# Substitutions in a minibinder against a YCII-related domain-containing protein

The target was the YCII-related domain-containing protein from Secundilactobacillus collinoides.

Target sequence: MYVISMTVTKEESAALAKAHFEKHQAWFNQHIEDGHFLLVGPSKTHAMSGVIIAQAESRSALDQLISQDAYYPDIAHYDVNEFSADEVSPALSQFQGK

Starting binder: SLREAIRRLYDLLERLWDAFIEVEERGEDEDSEEVERLASEILEFVEEHNSDRLRNIVQGYAFYLPLFFRAFEAYRERQ

This is the structural model for those sequences.
Amino acid sequence: MYVISMTVTKEESAALAKAHFEKHQAWFNQHIEDGHFLLVGPSKTHAMSGVIIAQAESRSALDQLISQDAYYPDIAHYDVNEFSADEVSPALSQFQGK
Amino acid sequence: SLREAIRRLYDLLERLWDAFIEVEERGEDEDSEEVERLASEILEFVEEHNSDRLRNIVQGYAFYLPLFFRAFEAYRERQ
């Protein structure tokens, strides 16, 4: 499994920012629906930042998913941390929307 | 209903996008009266409904979009 920490590093014109923001939202919603993105949310600590908990068949497959984002490669930076979900709480579903 | 409130919130956010775009096209300062009015309307609407769902929508905009962050912070500083 993967933790993706993304940071928007480029400020754009309002019209261009709107177009890219809408495509970015469509991108992560698509992958929430298909199960590749298990948790998606803005960071409350780091400005211009978001966190994605993801699963994919491989790191290469994950990189393909990232490359679909409208912010890729120049508008945002993506830090990928691969980990094993060795322990999972049955309470996880209680945090949707929190 | 919550669904109607979410639709209204997205309508307000879309209008604020349009206001930002118009300010840039006219070459005006981002402190436009319309931007200030829409930012206040959004934050007051969210406060009145007191819903985590609405707050999370606004927070997502403010954290990814410097224009929204600055407009909302200007409102909060006036409070």

Nothing was measured in a lab, so every structure and outcome here is a computed prediction.

## Y10E, F45L and F63I

Together, Y10E, F45L and F63I gave a predicted loss against the starting binder, which remained the current lead. In binder helix 3, Phe63 had rested against target Ser43 and Lys44 and shared a backbone hydrogen bond with target Met48. Ile63 instead met target Met48 and Ser49, and binder Tyr64 and Leu65 both lost packing. Positions 10 and 45 made no steady target contact, but their effects could not be separated out.

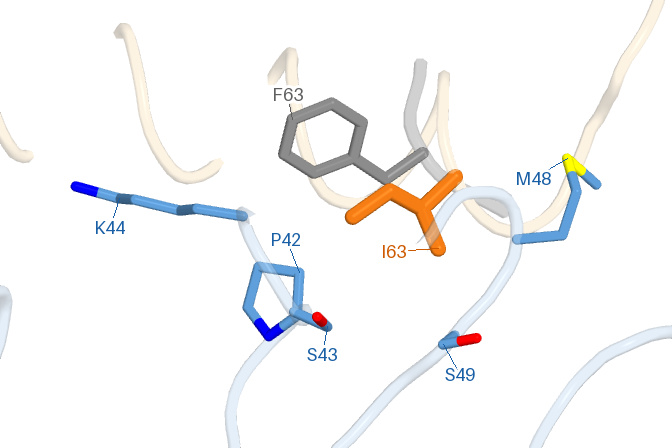
F63I, with the old side chain in gray, the new one in orange, and target residues including Ser43, Lys44, Met48 and Ser49 in blue. Dashes in these pictures mark polar contacts in a single prediction; the description keeps to bonds found in a majority of the models.

## R55E, Y64G and L67Q

The design carrying R55E, Y64G and L67Q was predicted to bind better and became the current lead. Tyr64 in helix 3 had covered target Phe21, Pro42 and Met48 through Gly50, whereas glycine only grazed the surface. Binder Phe63 gave up its backbone hydrogen bond and reached target Val8, suggesting that removing one ring let its neighbor settle differently. In helix 4, Gln67 traded leucine's contact with target Ala14 for a light touch on target Glu11 and Glu12. Position 55 stayed off the interface.

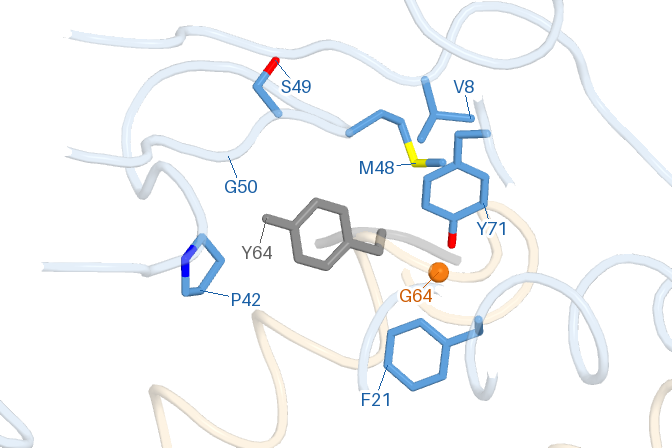
Y64G beside target Phe21, Pro42, Met48 and Tyr71.

## D52S, R53V and F63Y

A predicted loss followed D52S, R53V and F63Y, all in helix 3. Tyr63 touched the same target residues as Phe63, including Met6, Val8, His24 and Met48, while positions 52 and 53 lost their faint contact with target Gly97. A hydroxyl may have been unwelcome in that largely nonpolar pocket, but the contacts offered no clear explanation.

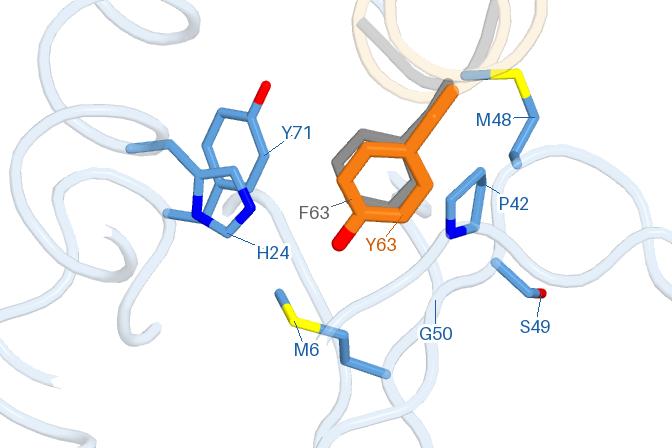
F63Y among target Met6, His24, Met48 and Tyr71.

## F63I

On its own, F63I produced a predicted gain and was kept. Isoleucine sat against target Pro42, Met48 and Ser49, giving up the ring's reach to target Met6, His24 and Tyr71. Fit apparently mattered more than reach. The same substitution had been part of a losing design earlier, when Tyr64 was still present and other positions changed too.

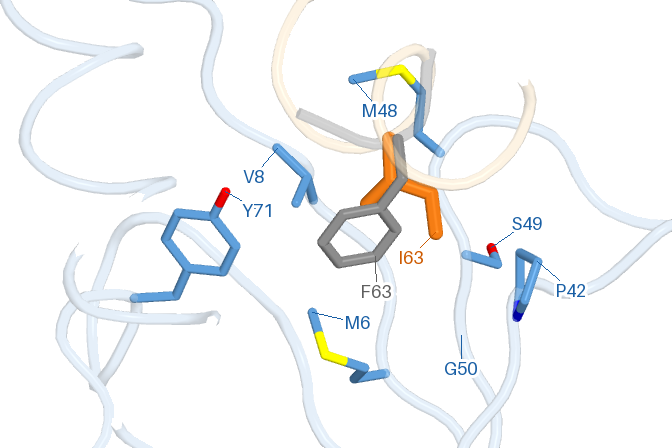
F63I with target Met6, Val8, Pro42, Met48 and Ser49.

## Y61R and L65Y

Pairing Y61R with L65Y caused a large predicted loss. Arg61 in helix 3 still touched target Phe21, but replaced an aromatic partner with a flexible, charged one. In the following binder loop, Tyr65 kept leucine's contact with target Ala14 and extended to target Ala17. Poorer aromatic packing or crowding in the loop could have been responsible.

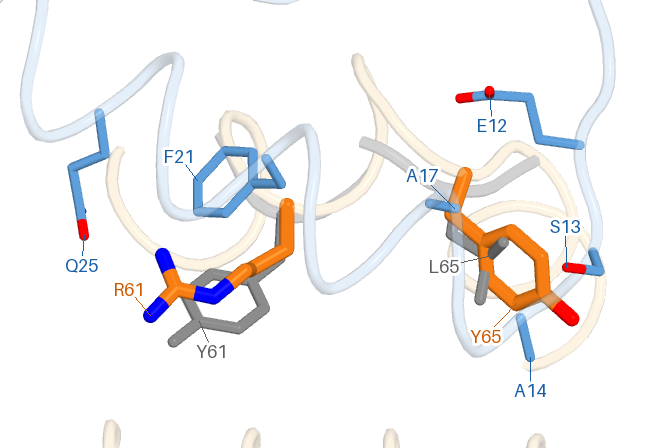
L65Y and Y61R near target Ala14, Ala17 and Phe21.

## W17Y

With W17Y alone, the design was predicted to bind far worse. Trp17 in helix 1 had lain across target Ala14, Ala17, Lys18 and Phe21 and hydrogen-bonded to the backbone of that Ala14. The tyrosine variant could not be placed reliably, so its contacts were unknown. Tryptophan's broad ring and hydrogen bond donor probably supplied a geometry that tyrosine could not match.

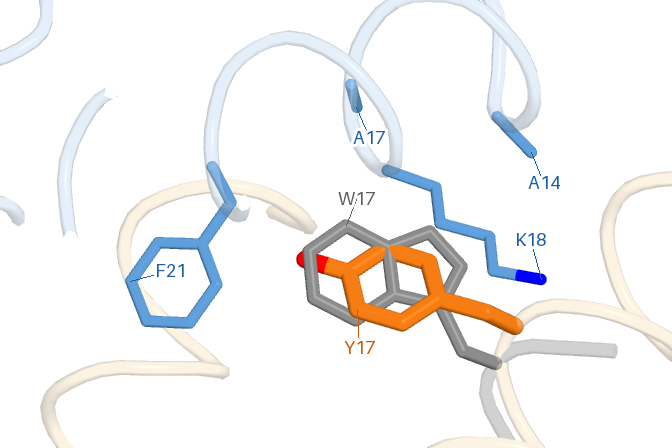
W17Y with target Ala14, Ala17, Lys18 and Phe21.

## I63G and G64Y

Combining I63G and G64Y led to a large predicted loss. Gly63 formed backbone hydrogen bonds with target Met48 and Ser49, and the restored Tyr64 met target Phe21 and Ser49. However, isoleucine's packing disappeared, binder Gln59 left target Pro42, and binder Leu65 left target Ala14. Bulk seemed more useful at position 63 than at 64.

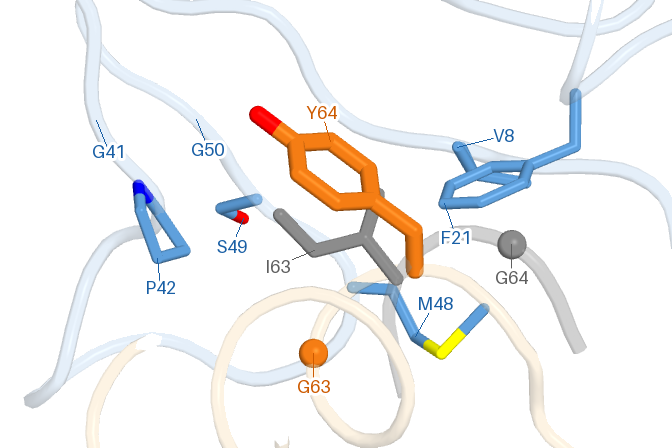
G64Y and I63G beside target Phe21, Pro42, Met48 and Ser49.

## V35I, Q59L and F69R

V35I, Q59L and F69R brought a predicted gain, and all were carried forward. Leu59 in helix 3 lay against target Pro42 as glutamine had, perhaps suiting that nonpolar ring better. Arg69 in helix 4 brushed target Ala47 and Met48, where phenylalanine had made no steady contact. Position 35 in helix 2 remained off the interface, and no single substitution could be credited.

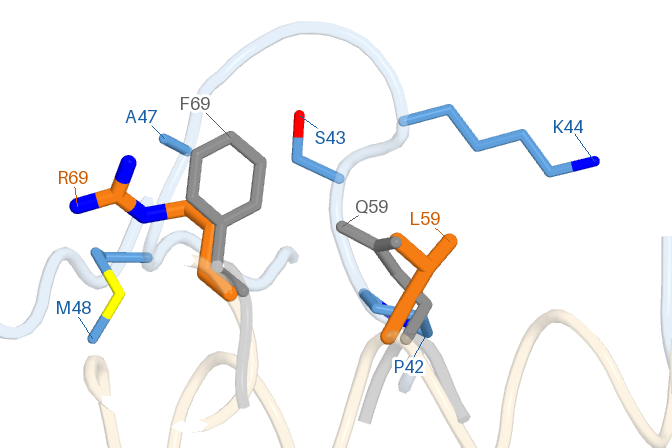
Q59L and F69R near target Pro42, Ala47 and Met48.

## G60I and F72I

Adding G60I and F72I improved predicted binding, making this design the current lead. Gly60 in helix 3 had scarcely reached target Phe21 and Pro42, but isoleucine nestled against both. Binder Gln67 also engaged target Glu11 and hydrogen-bonded to the backbone of target Glu12, although binder Glu30 came near the like-charged target Glu11. Filling a hydrophobic gap was a plausible explanation, but Ile72, without steady target contact, might have helped indirectly.

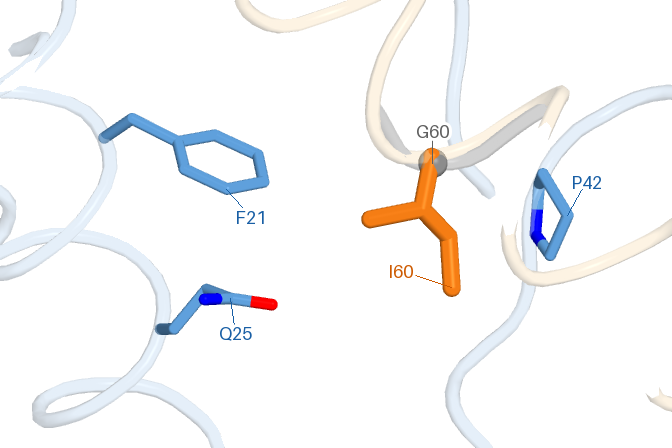
G60I with target Phe21, Gln25 and Pro42.

## Y10R, N56S and I60G

The design with Y10R, N56S and I60G was predicted to bind worse. Returning to Gly60 loosened contact with target Phe21 and Pro42, and shortening binder Asn56 to serine left only a glancing touch on that proline. Arg10 made no steady target contact. The result fit the idea that this patch needed covering by helix 3.

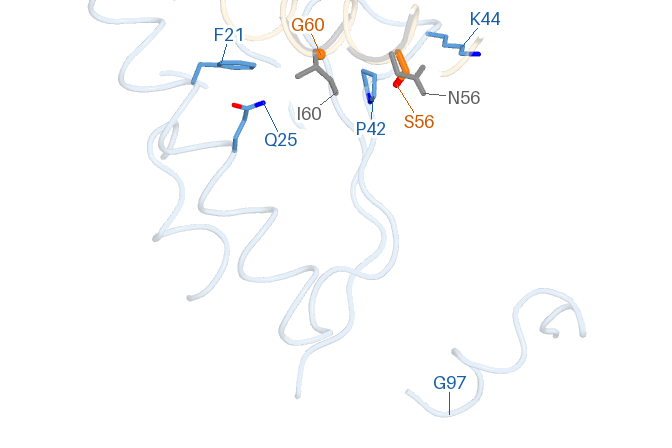
I60G and N56S near target Phe21, Pro42 and Lys44.

## L65Y

Tested alone, L65Y gave a predicted loss. The tyrosine again added target Ala17 to leucine's contact with target Ala14, but binder Gln67 lost its hold on target Glu11 and the backbone of Glu12. The larger ring may have shifted the loop and the start of helix 4.

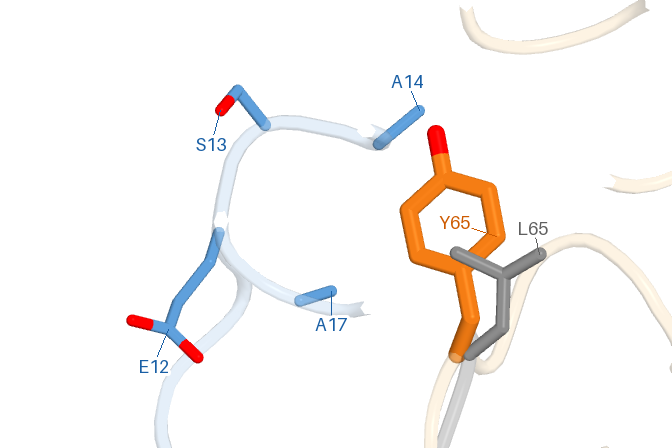
L65Y beside target Glu12, Ser13, Ala14 and Ala17.

## E14D, Y61K and R70Y

Predicted binding fell sharply with E14D, Y61K and R70Y. Asp14 in helix 1 preserved the salt bridge to target Lys18 but sat near the negatively charged target Glu22. Lys61 still touched target Phe21, without an aromatic ring to offer. Tyr70 in helix 4 lost arginine's salt bridge to target Glu11, from which binder Pro66 and Gln67 also withdrew. Any of these changes could have contributed.

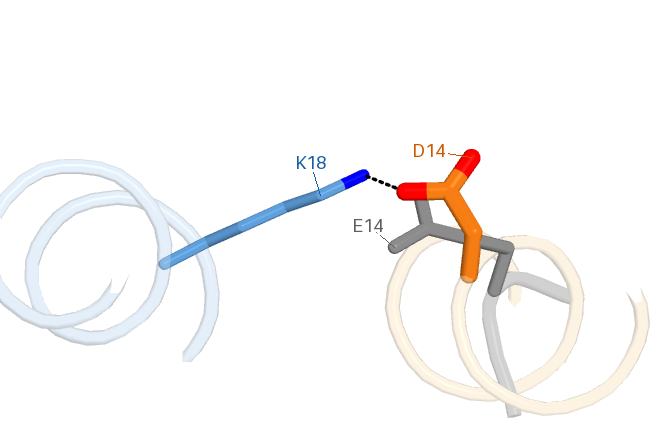
E14D next to target Lys18.

## I63V

The single substitution I63V resulted in a predicted loss. In the current lead, Ile63 touched target Val8, Pro42, Met48 and Ser49, of which valine retained only Met48 and Ser49. Being one carbon smaller, it probably underfilled the pocket.

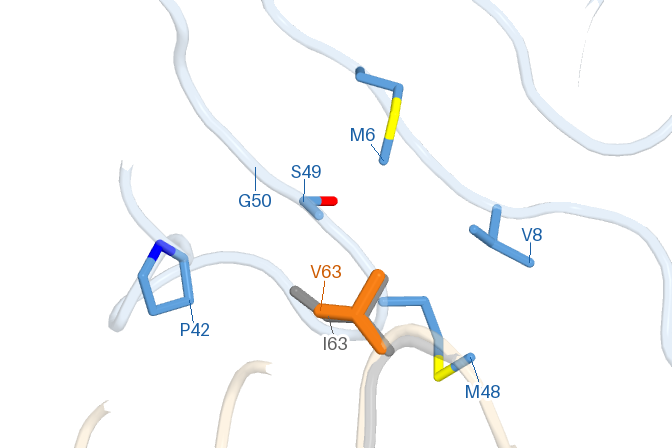
I63V among target Val8, Pro42, Met48 and Ser49.

## A62D

A62D, in helix 3, was predicted to weaken binding. Both alanine and aspartate only skimmed target Met48, but binder Arg69 lost its packing against that methionine. The new carboxylate may have drawn the arginine away, or been poorly suited to nonpolar surroundings.

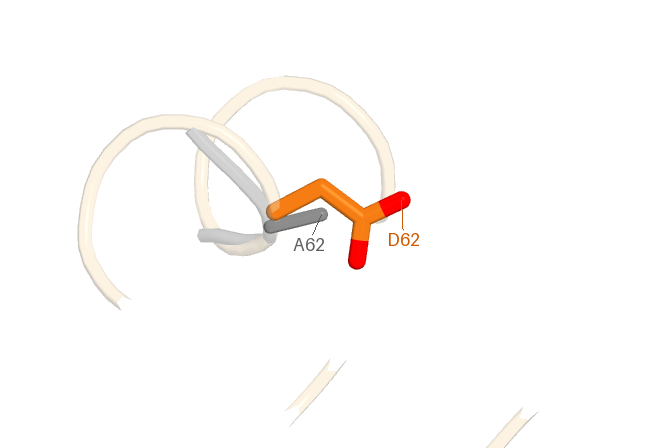
A62D, with no target residue close enough to be drawn.

## D29S, I60G and I63M

D29S, I60G and I63M left predicted binding about the same, so the current lead stayed. Gly60 again loosened contact with target Phe21 and Pro42, while Met63 left that proline and reached target Met6 and Gly50. Target Lys44 gained a salt bridge with binder Asp52 and packing from binder Leu59. These additions may have offset the missing Ile60 side chain, though methionine was never tested alone. Loop position 29 made no steady target contact.

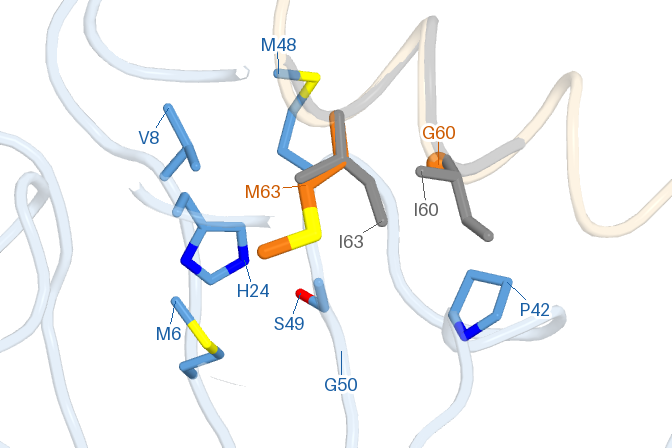
I63M and I60G with target Met6, Val8, Pro42, Met48 and Gly50.

## D18M and E24I

D18M and E24I, both in helix 1, produced a predicted loss. Met18 lay against target Lys18 but could not replace aspartate's salt bridge. Binder Glu24 had contacted target Ser13 and hydrogen-bonded to the backbone of target Ala14, which isoleucine hardly reached. Either lost polar interaction could have mattered.

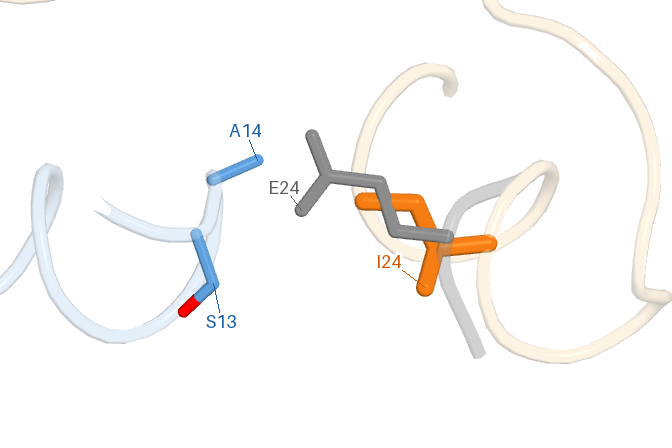
E24I beside target Ser13 and Ala14.

## The resulting binder

The best design was the one formed by adding G60I and F72I. It carried R55E, Q59L, G60I, F63I, Y64G, L67Q, F69R, F72I and V35I, had a confidently modelled interface, and was predicted to bind far better than the start.

Final binder: SLREAIRRLYDLLERLWDAFIEVEERGEDEDSEEIERLASEILEFVEEHNSDRLENIVLIYAIGLPQFRRAIEAYRERQ

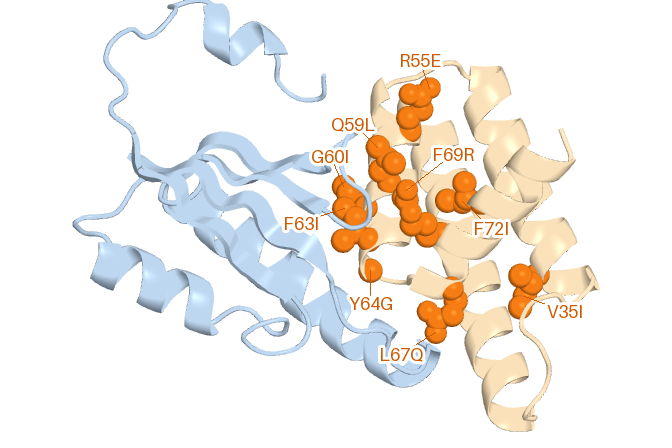
The whole final complex, with the target in pale blue, the binder in pale orange, and side chains that differ from the start as orange spheres.

## What this target wants from a binder

In binder helix 1, the predictions favored tryptophan at position 17, spanning the target helix from Ala14 to Phe21. Acidic residues accompanied it: binder Glu14 and Asp18 paired with target Lys18, and binder Glu24 bonded to the target backbone. In helix 4, Arg70 complemented target Glu11. Support for these charged positions came only from combined substitutions.

In helix 3, the predictions favored well-sized hydrophobic side chains. With glycine at 64, isoleucine at 63 outperformed both phenylalanine and valine beside target Pro42 and Met48. Grouped substitutions also pointed to aliphatic residues at 59 and 60 over target Pro42, and an aromatic ring at 61 against target Phe21.

The clearest things to avoid were tyrosine at binder positions 17 or 65, aspartate at 62 and valine at 63. Designs that put a positive charge at 61, or moved bulk from 63 to 64, were also predicted to bind far worse.